The binder, an antibody Fv, covers a stretch of helix, the tyrosine-bearing loop that follows it and the neighboring strands on its target, a DUF7683 domain-containing protein from Treponema. This surface mixes aromatic rings with acidic side chains and exposed backbone.

Target sequence: MLERSITIFDNKTELLIKEIVITPNFSLLKKKYKEELNTDPLLYYEYEIKKDDVEFYKKLIDIDFEFDKYSYFLSCSEVK

Starting design: VH: EVKLLESGPGLVAPSESLSITCTISGFSPRSLGVSWIRQPPGKGLEWLGVIASPRLTLFNSLFKSRLSITRDNSKSQVFLEMDSLQTDDTAMYYCAKINDPYNKTYWGQGTSVTVSS VL: EIVMTQSPKFMSTSIGDRVNITCKATQNVGKYVTWYQQKPGQSPQALIFLASKRYTGVPARFTGSGSGTDFTLTINNVKSEDLADYFCLQYLDSEHTFGSGTKLEIK

Modelled complex:
């Protein structure tokens, strides 16, 4: 079973500090990541969330992005 | 500048384990994954697997029982480990960034592994 | 496992010729096929992804076509630098498989 999340890493230590599970409409993800689908049809890889992506992700989670302190990624995980 | 470099043991005795390190510069190993491919002498390419995210690794089912792919983001390194090597595991082993739709593919030069007593 | 069967295994051609290399998949892979070129003594490099899209910098004489189970790489106006092995790769799902390969020689 696959689960999607936003993974949050500390910029200084590079350690994972938090993971927020999301249940996005896959059609919306496919629209946002249209070019990435060409080489990753199931969006299994990690994609860094940058300042330009904030408006999309604020629709999915209620979080204040602090890019100076943290790095954020769309992630896919296998769940048992 | 995107670079990948494989570092492995060269020679491995039968039934022993293989460890290869892929050292990366110019991109994050978190982004778009790093794939492992091998090529036996005079033969074709064999896809081994990719670490796609911290908890999602994709494997060739023929090798899954004896492969492990891990990464250390702080060192910009990805690791391939393979158990129970036999002579037919002799090959050139590559790490590569092949899942980027915006750029050409990037490959290491490969590291040769010979399995022989 | 999805098996990709390539043909021909070997091909000898002349500069200026048109060459077709095929891959057949054991099941429908949509358009999720990449074509690789490996020149002698070098690491592989991708030419075509999504069956027909060229990577940046790939000459227009390389074209890809097909969907489902039958895929073709076409090399128009073969040049001496096209001497290489060519491989298809399917990447439809979690397990990717290369084709058996085609060695292209120039007369």
């Amino acid at each position: 079973m696959l689960e999607r999340s936003i993974t949050i890493f500390d910029n200084k230590t590079e350690l994972l500090i938090k993971e927020i599970v999301i249940t996005p409409n896959f059609s919306l993800l496919k629209k946002k990541y249209k070019e990435e689908l060409n080489t990753d049809p199931l969006l299994y890889y990690e994609y860094e969330i940058k300042k330009d992506d904030v408006e999309f992700y604020k629709k999915l989670i209620d979080i204040d992005f602090e890019f100076d302190k943290y790095s954020y990624f769309l992630s896919c995980s296998e769940v048992k | 500048e995107v670079k990948l470099l494989e570092s492995g043991p060269g020679l491995v005795a039968p039934s022993e384990s293989l460890s290869i390190t892929c050292t990366i510069s110019g991109f994050s190993p978190r982004s778009l994954g790093v794939s492992w491919i091998r090529q036996p002498p005079g033969k074709g390419l064999e896809w081994l697997g990719v670490i796609a995210s911290p908890r999602l690794t994709l494997f060739n089912s023929l090798f899954k029982s004896r492969l492990s792919i891990t990464r250390d983001n702080s060192k910009s390194q990805v690791f391939l480990e393979m158990d129970s090597l036999q002579t037919d595991d002799t090959a050139m082993y590559y790490c590569a960034k092949i899942n980027d739709p915006y750029n050409k593919t990037y490959w290491g030069q490969g590291t040769s592994v010979t399995v022989s007593s | 496992e999805i098996v990709m069967t390539q043909s021909p295994k070997f091909m000898s051609t002349s500069i200026g010729d048109r060459v077709n290399i095929t891959c057949k998949a054991t099941q429908n892979v949509g358009k999720y096929v990449t074509w690789y070129q490996q020149k002698p003594g070098q690491s592989p490099q991708a030419l075509i992804f999504l069956a027909s899209k060229r990577y940046t910098g790939v000459p227009a004489r390389f074209t890809g076509s097909g969907s489902g189970t039958d895929f073709t790489l076409t090399i128009n106006n073969v040049k001496s630098e096209d001497l290489a092995d060519y491989f298809c790769l399917q990447y439809l799902d979690s397990e990717h498989t290369f084709g058996s390969g085609t060695k292209l020689e120039i007369k």

All structures and binding effects described here come from computation, and none has been measured. HC and LC mark the binder's heavy and light chains, each numbered sequentially. Every round changes the parent, meaning the best design up to that point.

## Round 1: HC N99->Q

HC N99, in CDR-H3, hydrogen bonds through its backbone to target T39, and both packs against and hydrogen bonds to target Y45. Lengthening it to glutamine is predicted to be harmless, though no help.

The glutamine packs against both residues and bonds to the T39 backbone, but the bond to Y45 is gone. The longer amide seems to trade one polar contact for another. The starting design remains the parent.

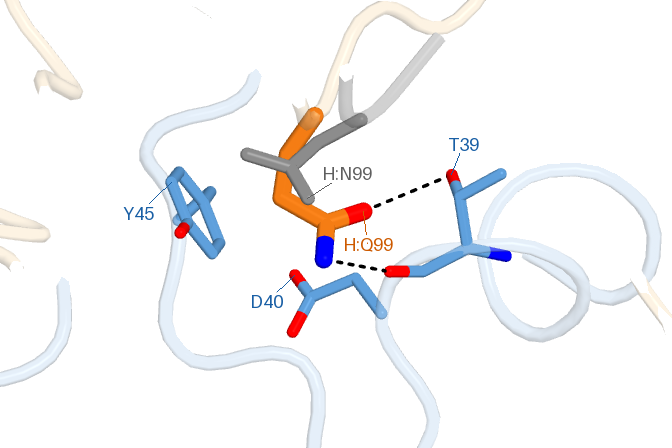
HC N99->Q is shown with target T39, D40 and Y45, with the old side chain gray, the new one orange and target residues blue. The close-ups each come from a single predicted structure, whose polar contacts are dashed; the text follows the consensus of the predictions, so the two can differ.

## Round 2: HC R55->K

In CDR-H2, HC R55 forms a salt bridge with target E19, touches and hydrogen bonds to target S77, and pairs backbone to backbone with target E78. With lysine here, computed binding stays about level, and arginine is kept.

Only the hydrogen bond to S77 disappears. Lysine supplies the same charge and backbone, which probably preserves what matters at this position.

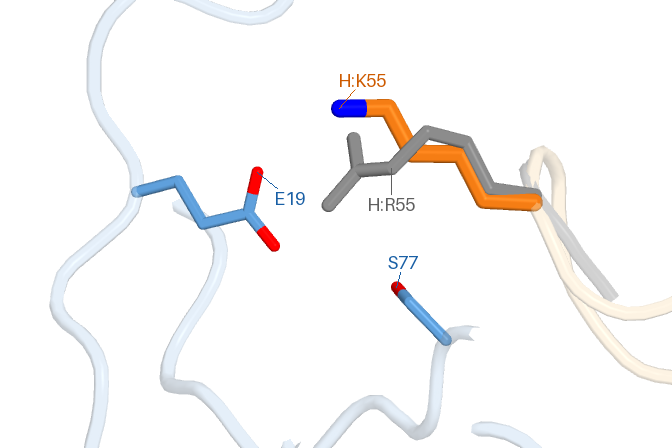
HC R55->K is shown with target E19 and S77.

## Round 3: HC L32->T

HC L32, in CDR-H1, only grazes target Y45 and E46. The predicted effect of threonine is neutral, and the change is dropped.

The shorter side chain has no lasting contact with the target, and HC N99 loses its hydrogen bond to Y45. As in round 1, that bond appears dispensable.

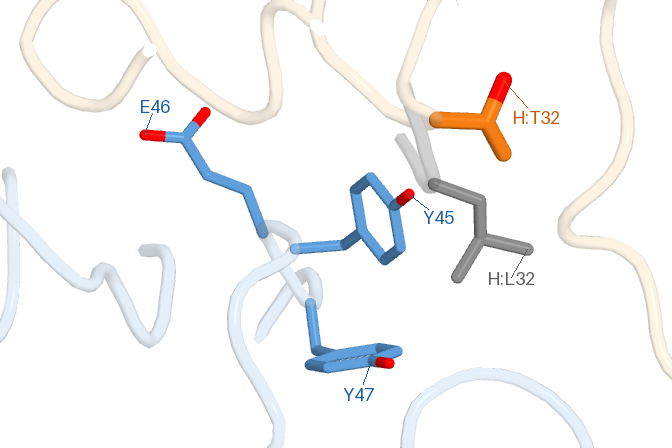
HC L32->T is shown with target Y45, E46 and Y47.

## Round 4: HC Y102->H

HC Y102, in CDR-H3, rests against target E35. Histidine comes out even in the prediction and is not adopted.

The smaller ring makes no steady contact, and the salt bridge from framework residue HC R71 to target E46 is also lost. Neither interaction seems to count for much here.

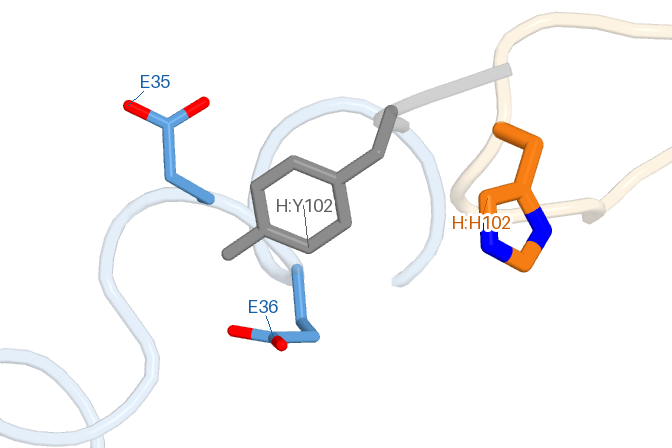
HC Y102->H is shown with target E35 and E36.

## Round 5: HC Y102->D

The same tyrosine, with its contact to target E35, now becomes aspartate. The calculation has no real preference between them, so tyrosine stays.

Again the position disengages and the HC R71 salt bridge goes. An acid near target E35 and E36 might be expected to repel them, but it may simply lie too far out in solvent.

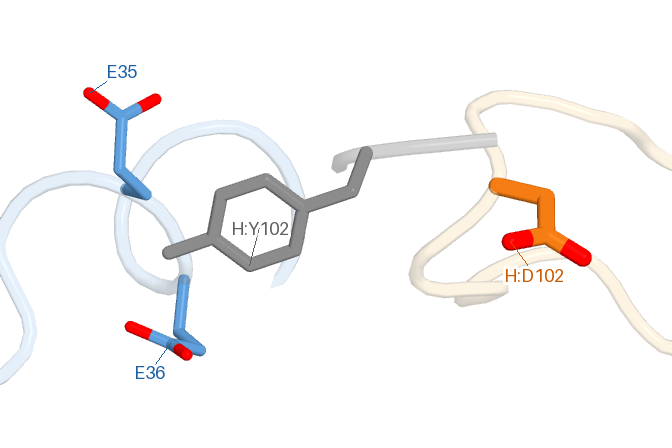
HC Y102->D is shown with target E35 and E36.

## Round 6: HC R30->L

HC R30, in CDR-H1, lies against the rings of target F9 and F73. Replacing it with leucine leaves computed binding essentially unchanged, and the parent stands.

Leucine keeps the contact with F9 but not with F73. A hydrophobic side chain can plausibly stand in for the aliphatic stem of arginine without improving on it.

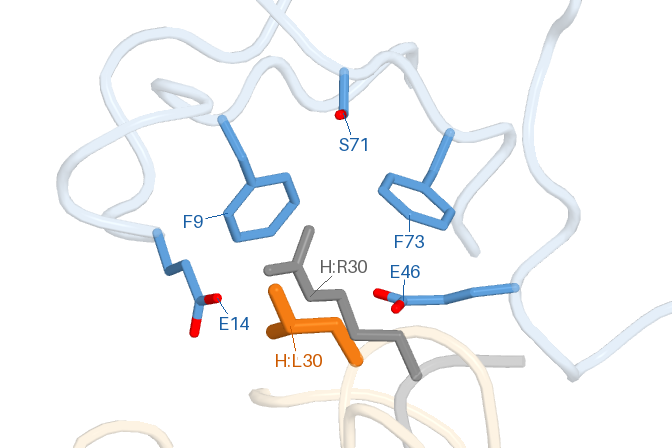
HC R30->L is shown with target F9, E14, E46, S71 and F73.

## Round 7: HC unchanged, LC D93->T

LC D93, in CDR-L3, brushes target L42. Threonine is predicted to be harmless but brings no gain, so it is set aside.

It touches L42 just as faintly. With so little contact, the charge at this position appears unimportant.

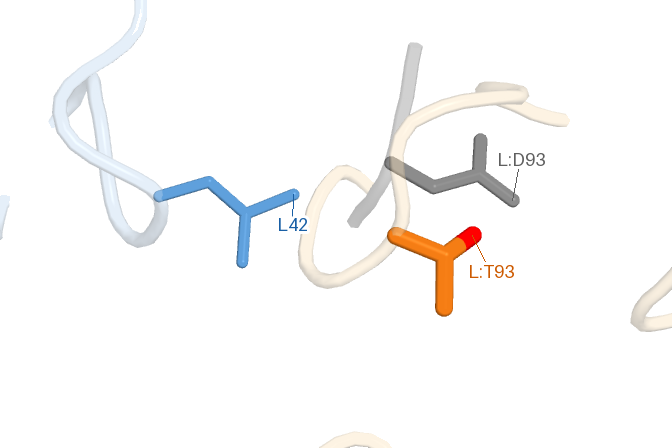
LC D93->T is shown with target L42.

## Round 8: LC L92->F

Next door, LC L92 makes glancing contact with target P41 and L42. For phenylalanine the predicted effect is negligible, and leucine is retained.

The ring only skims P41. The added bulk apparently finds no surface to settle against.

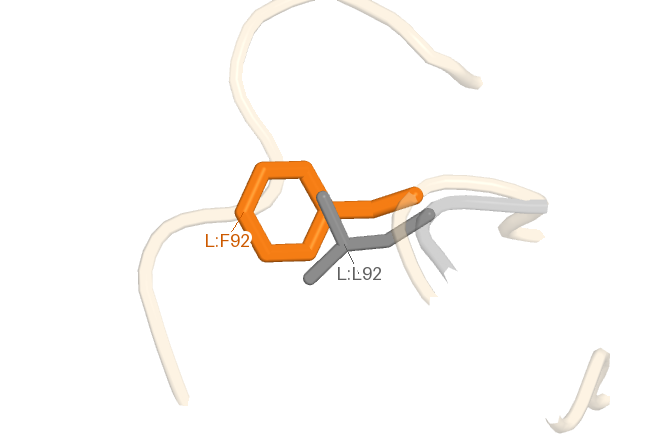
LC L92->F is shown alone, with no target residue close enough to be drawn.

## Round 9: LC S94->G

LC S94, also in CDR-L3, lightly touches target Y44. Glycine comes out ahead in the prediction, and this design becomes the parent.

The glycine grazes target L42 as well as Y44, while HC V50 stops packing against target Y45. These contacts do not explain the gain. Glycine allows backbone angles that serine disfavors, so the loop may sit more comfortably.

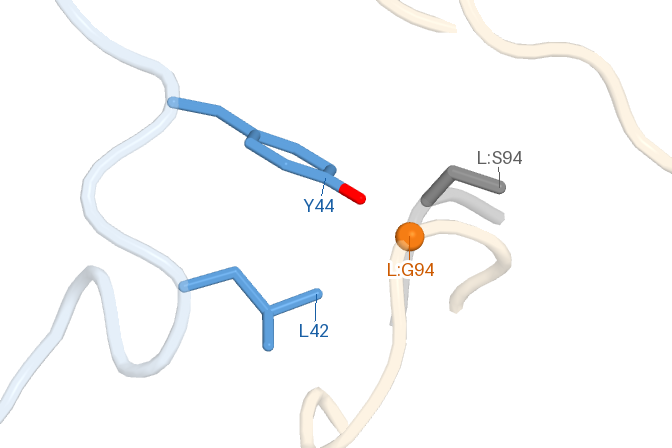
LC S94->G is shown with target L42 and Y44.

## Round 10: HC S53->K

HC S53, in CDR-H2, packs against target E46 and hydrogen bonds to the backbone of target C76. Lysine is strongly disfavored by the calculation and is discarded.

The variant cannot be placed on the target with confidence, so its contacts are unknown. Serine can bond to backbone at close range, whereas lysine probably needs more room than the site offers, however attractive the nearby glutamate looks.

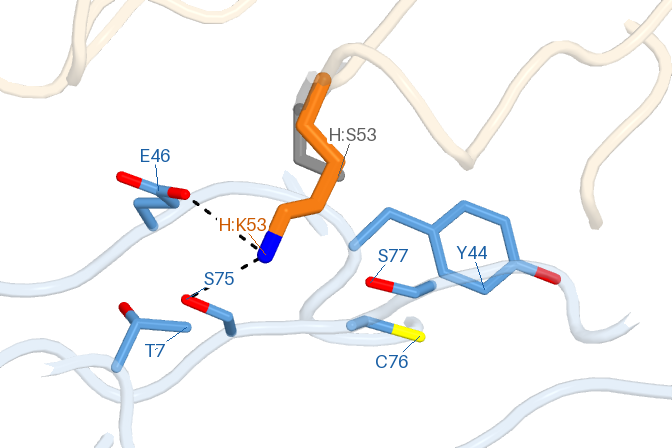
HC S53->K is shown with target T7, Y44, E46, S75, C76 and S77.

## Round 11: HC R30->L

This change returns on the parent carrying LC G94, where HC R30 packs against target F9 and F73 and also forms a salt bridge with target E46. The two designs come out level in the prediction, and arginine stays.

Leucine now touches both rings but cannot make the salt bridge. Together with round 6, this suggests that position 30 does not need a charge.

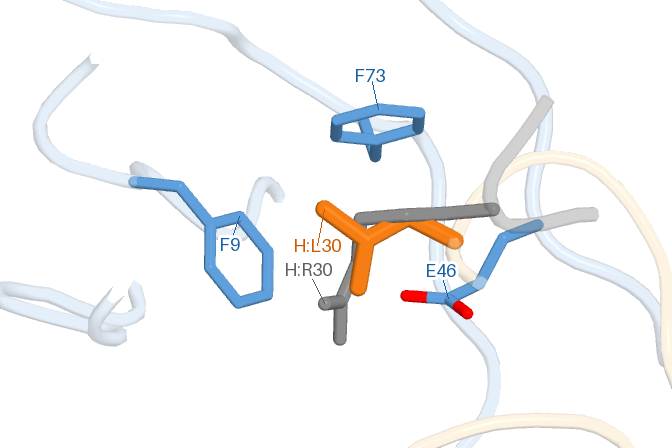
HC R30->L is shown with target F9, E46 and F73.

## Round 12: HC P54->N

HC P54, in CDR-H2, makes only slight contact with target E46 in this parent. With asparagine, computed binding goes down sharply, and proline is kept.

No reliable binding pose emerges. So light a contact hardly accounts for the loss. More likely, the proline ring restrains the loop so that HC S53 and R55 meet the target backbone on either side of it.

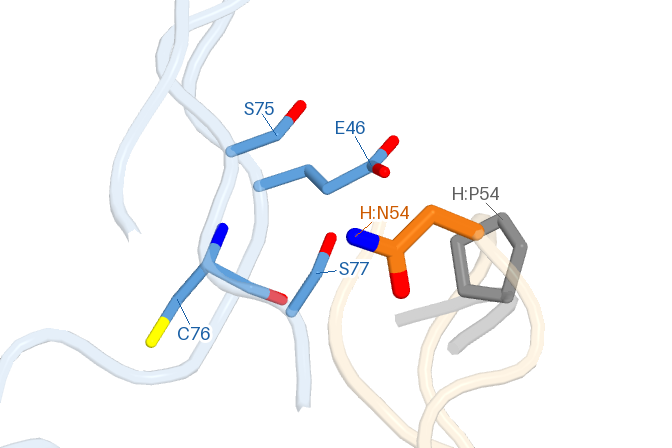
HC P54->N, laid onto the parent's pose, is shown with target E46, S75, C76 and S77.

## Round 13: HC S31->T

In CDR-H1, HC S31 just reaches target E46. Threonine is neither favored nor disfavored by the calculation, and it is not carried forward.

It packs against target F73, presumably through its extra methyl group. That contact may be too small to matter.

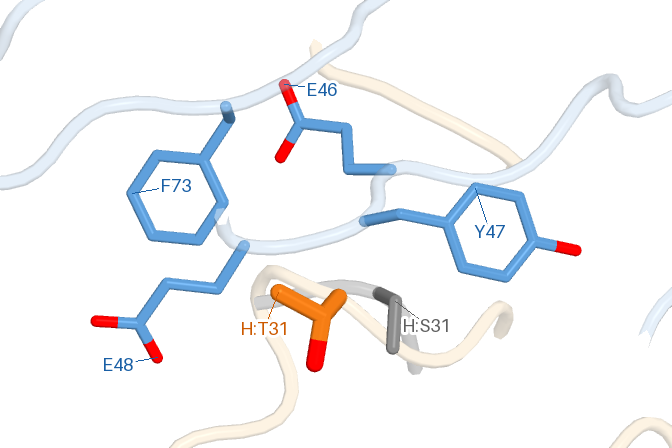
HC S31->T is shown with target E46, Y47, E48 and F73.

## Round 14: HC P29->R

HC P29, in CDR-H1, has no persistent contact with the target. The predicted effect of arginine is large and positive, and the new parent carries it along with LC G94.

The arginine packs against target E14 and hydrogen bonds to target S71. Elsewhere, HC V50 regains target Y45 and the HC D100 backbone bonds to target T39, while HC R30 leaves target F9. A long, positive side chain probably suits this acidic edge, although no salt bridge is seen. Removing proline may also free the loop, and this one change cannot separate the two effects.

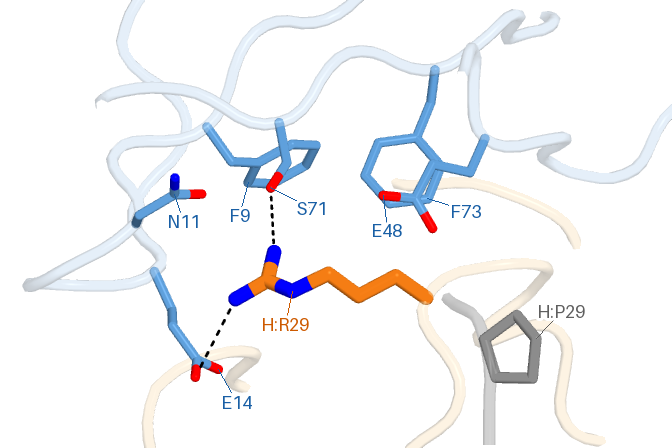
HC P29->R is shown with target F9, N11, E14, E48, S71 and F73.

## Round 15: HC I98->P

HC I98, in CDR-H3, does not steadily touch the target. Computed binding hardly moves with proline, so isoleucine remains.

The proline packs against target Y45, HC R30 picks up target S71, and HC P101 picks up target E35. In exchange, HC N99 loses its packing on Y45 and its hydrogen bonds to Y45 and the T39 backbone. The gains and losses seem to cancel.

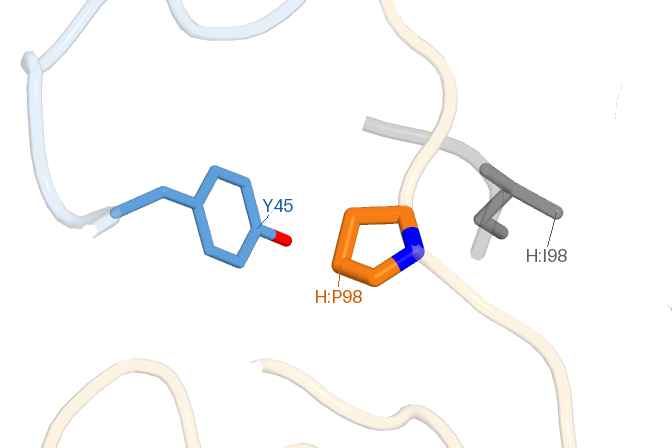
HC I98->P is shown with target Y45.

## The resulting design

The best design is the one from round 14, carrying HC P29->R/LC S94->G. It comes out far ahead of the start in the prediction, and its modelled interface is moderately confident.

Final sequence: VH: EVKLLESGPGLVAPSESLSITCTISGFSRRSLGVSWIRQPPGKGLEWLGVIASPRLTLFNSLFKSRLSITRDNSKSQVFLEMDSLQTDDTAMYYCAKINDPYNKTYWGQGTSVTVSS VL: EIVMTQSPKFMSTSIGDRVNITCKATQNVGKYVTWYQQKPGQSPQALIFLASKRYTGVPARFTGSGSGTDFTLTINNVKSEDLADYFCLQYLDGEHTFGSGTKLEIK

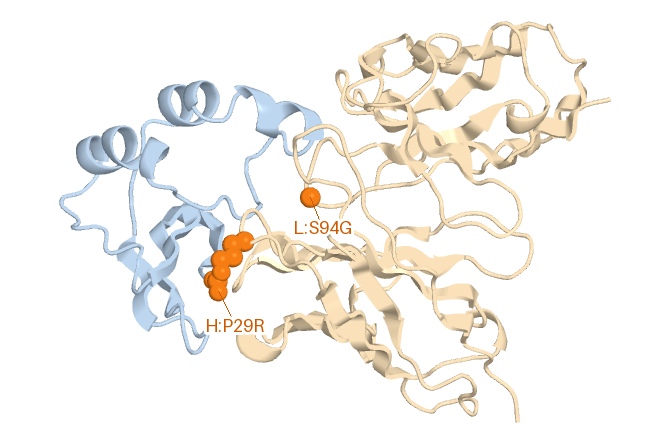
The whole final complex is shown with the target pale blue, the binder pale orange and the side chains that differ from the start as orange spheres.

## What this target wants

The predictions favor keeping CDR-H2 closely fitted to the target's strand. That means a small hydrogen-bonding residue at HC 53 for the C76 backbone, proline at HC 54, and arginine or lysine at HC 55 opposite E19. Lysine at HC 53 and asparagine at HC 54 are the changes to avoid.

In the model, target Y44 and Y45 are covered by the nonpolar HC V50, A52, L56 and L58, with an amide at HC 99 bridging Y45 and T39. LC Y32, F49, L50 and Y91 supply aromatic and aliphatic packing across target N38, T39 and P41. Apart from HC 99, these positions were not varied, so their importance is inferred from contacts alone.

At the edges, the calculation favors arginine at HC 29, reaching target E14 and S71, and glycine at LC 94. The substitutions tried at HC 30, 31, 32, 98 and 102 and at LC 92 and 93 leave predicted binding much the same, so an extra contact alone is a weak reason to expect a gain.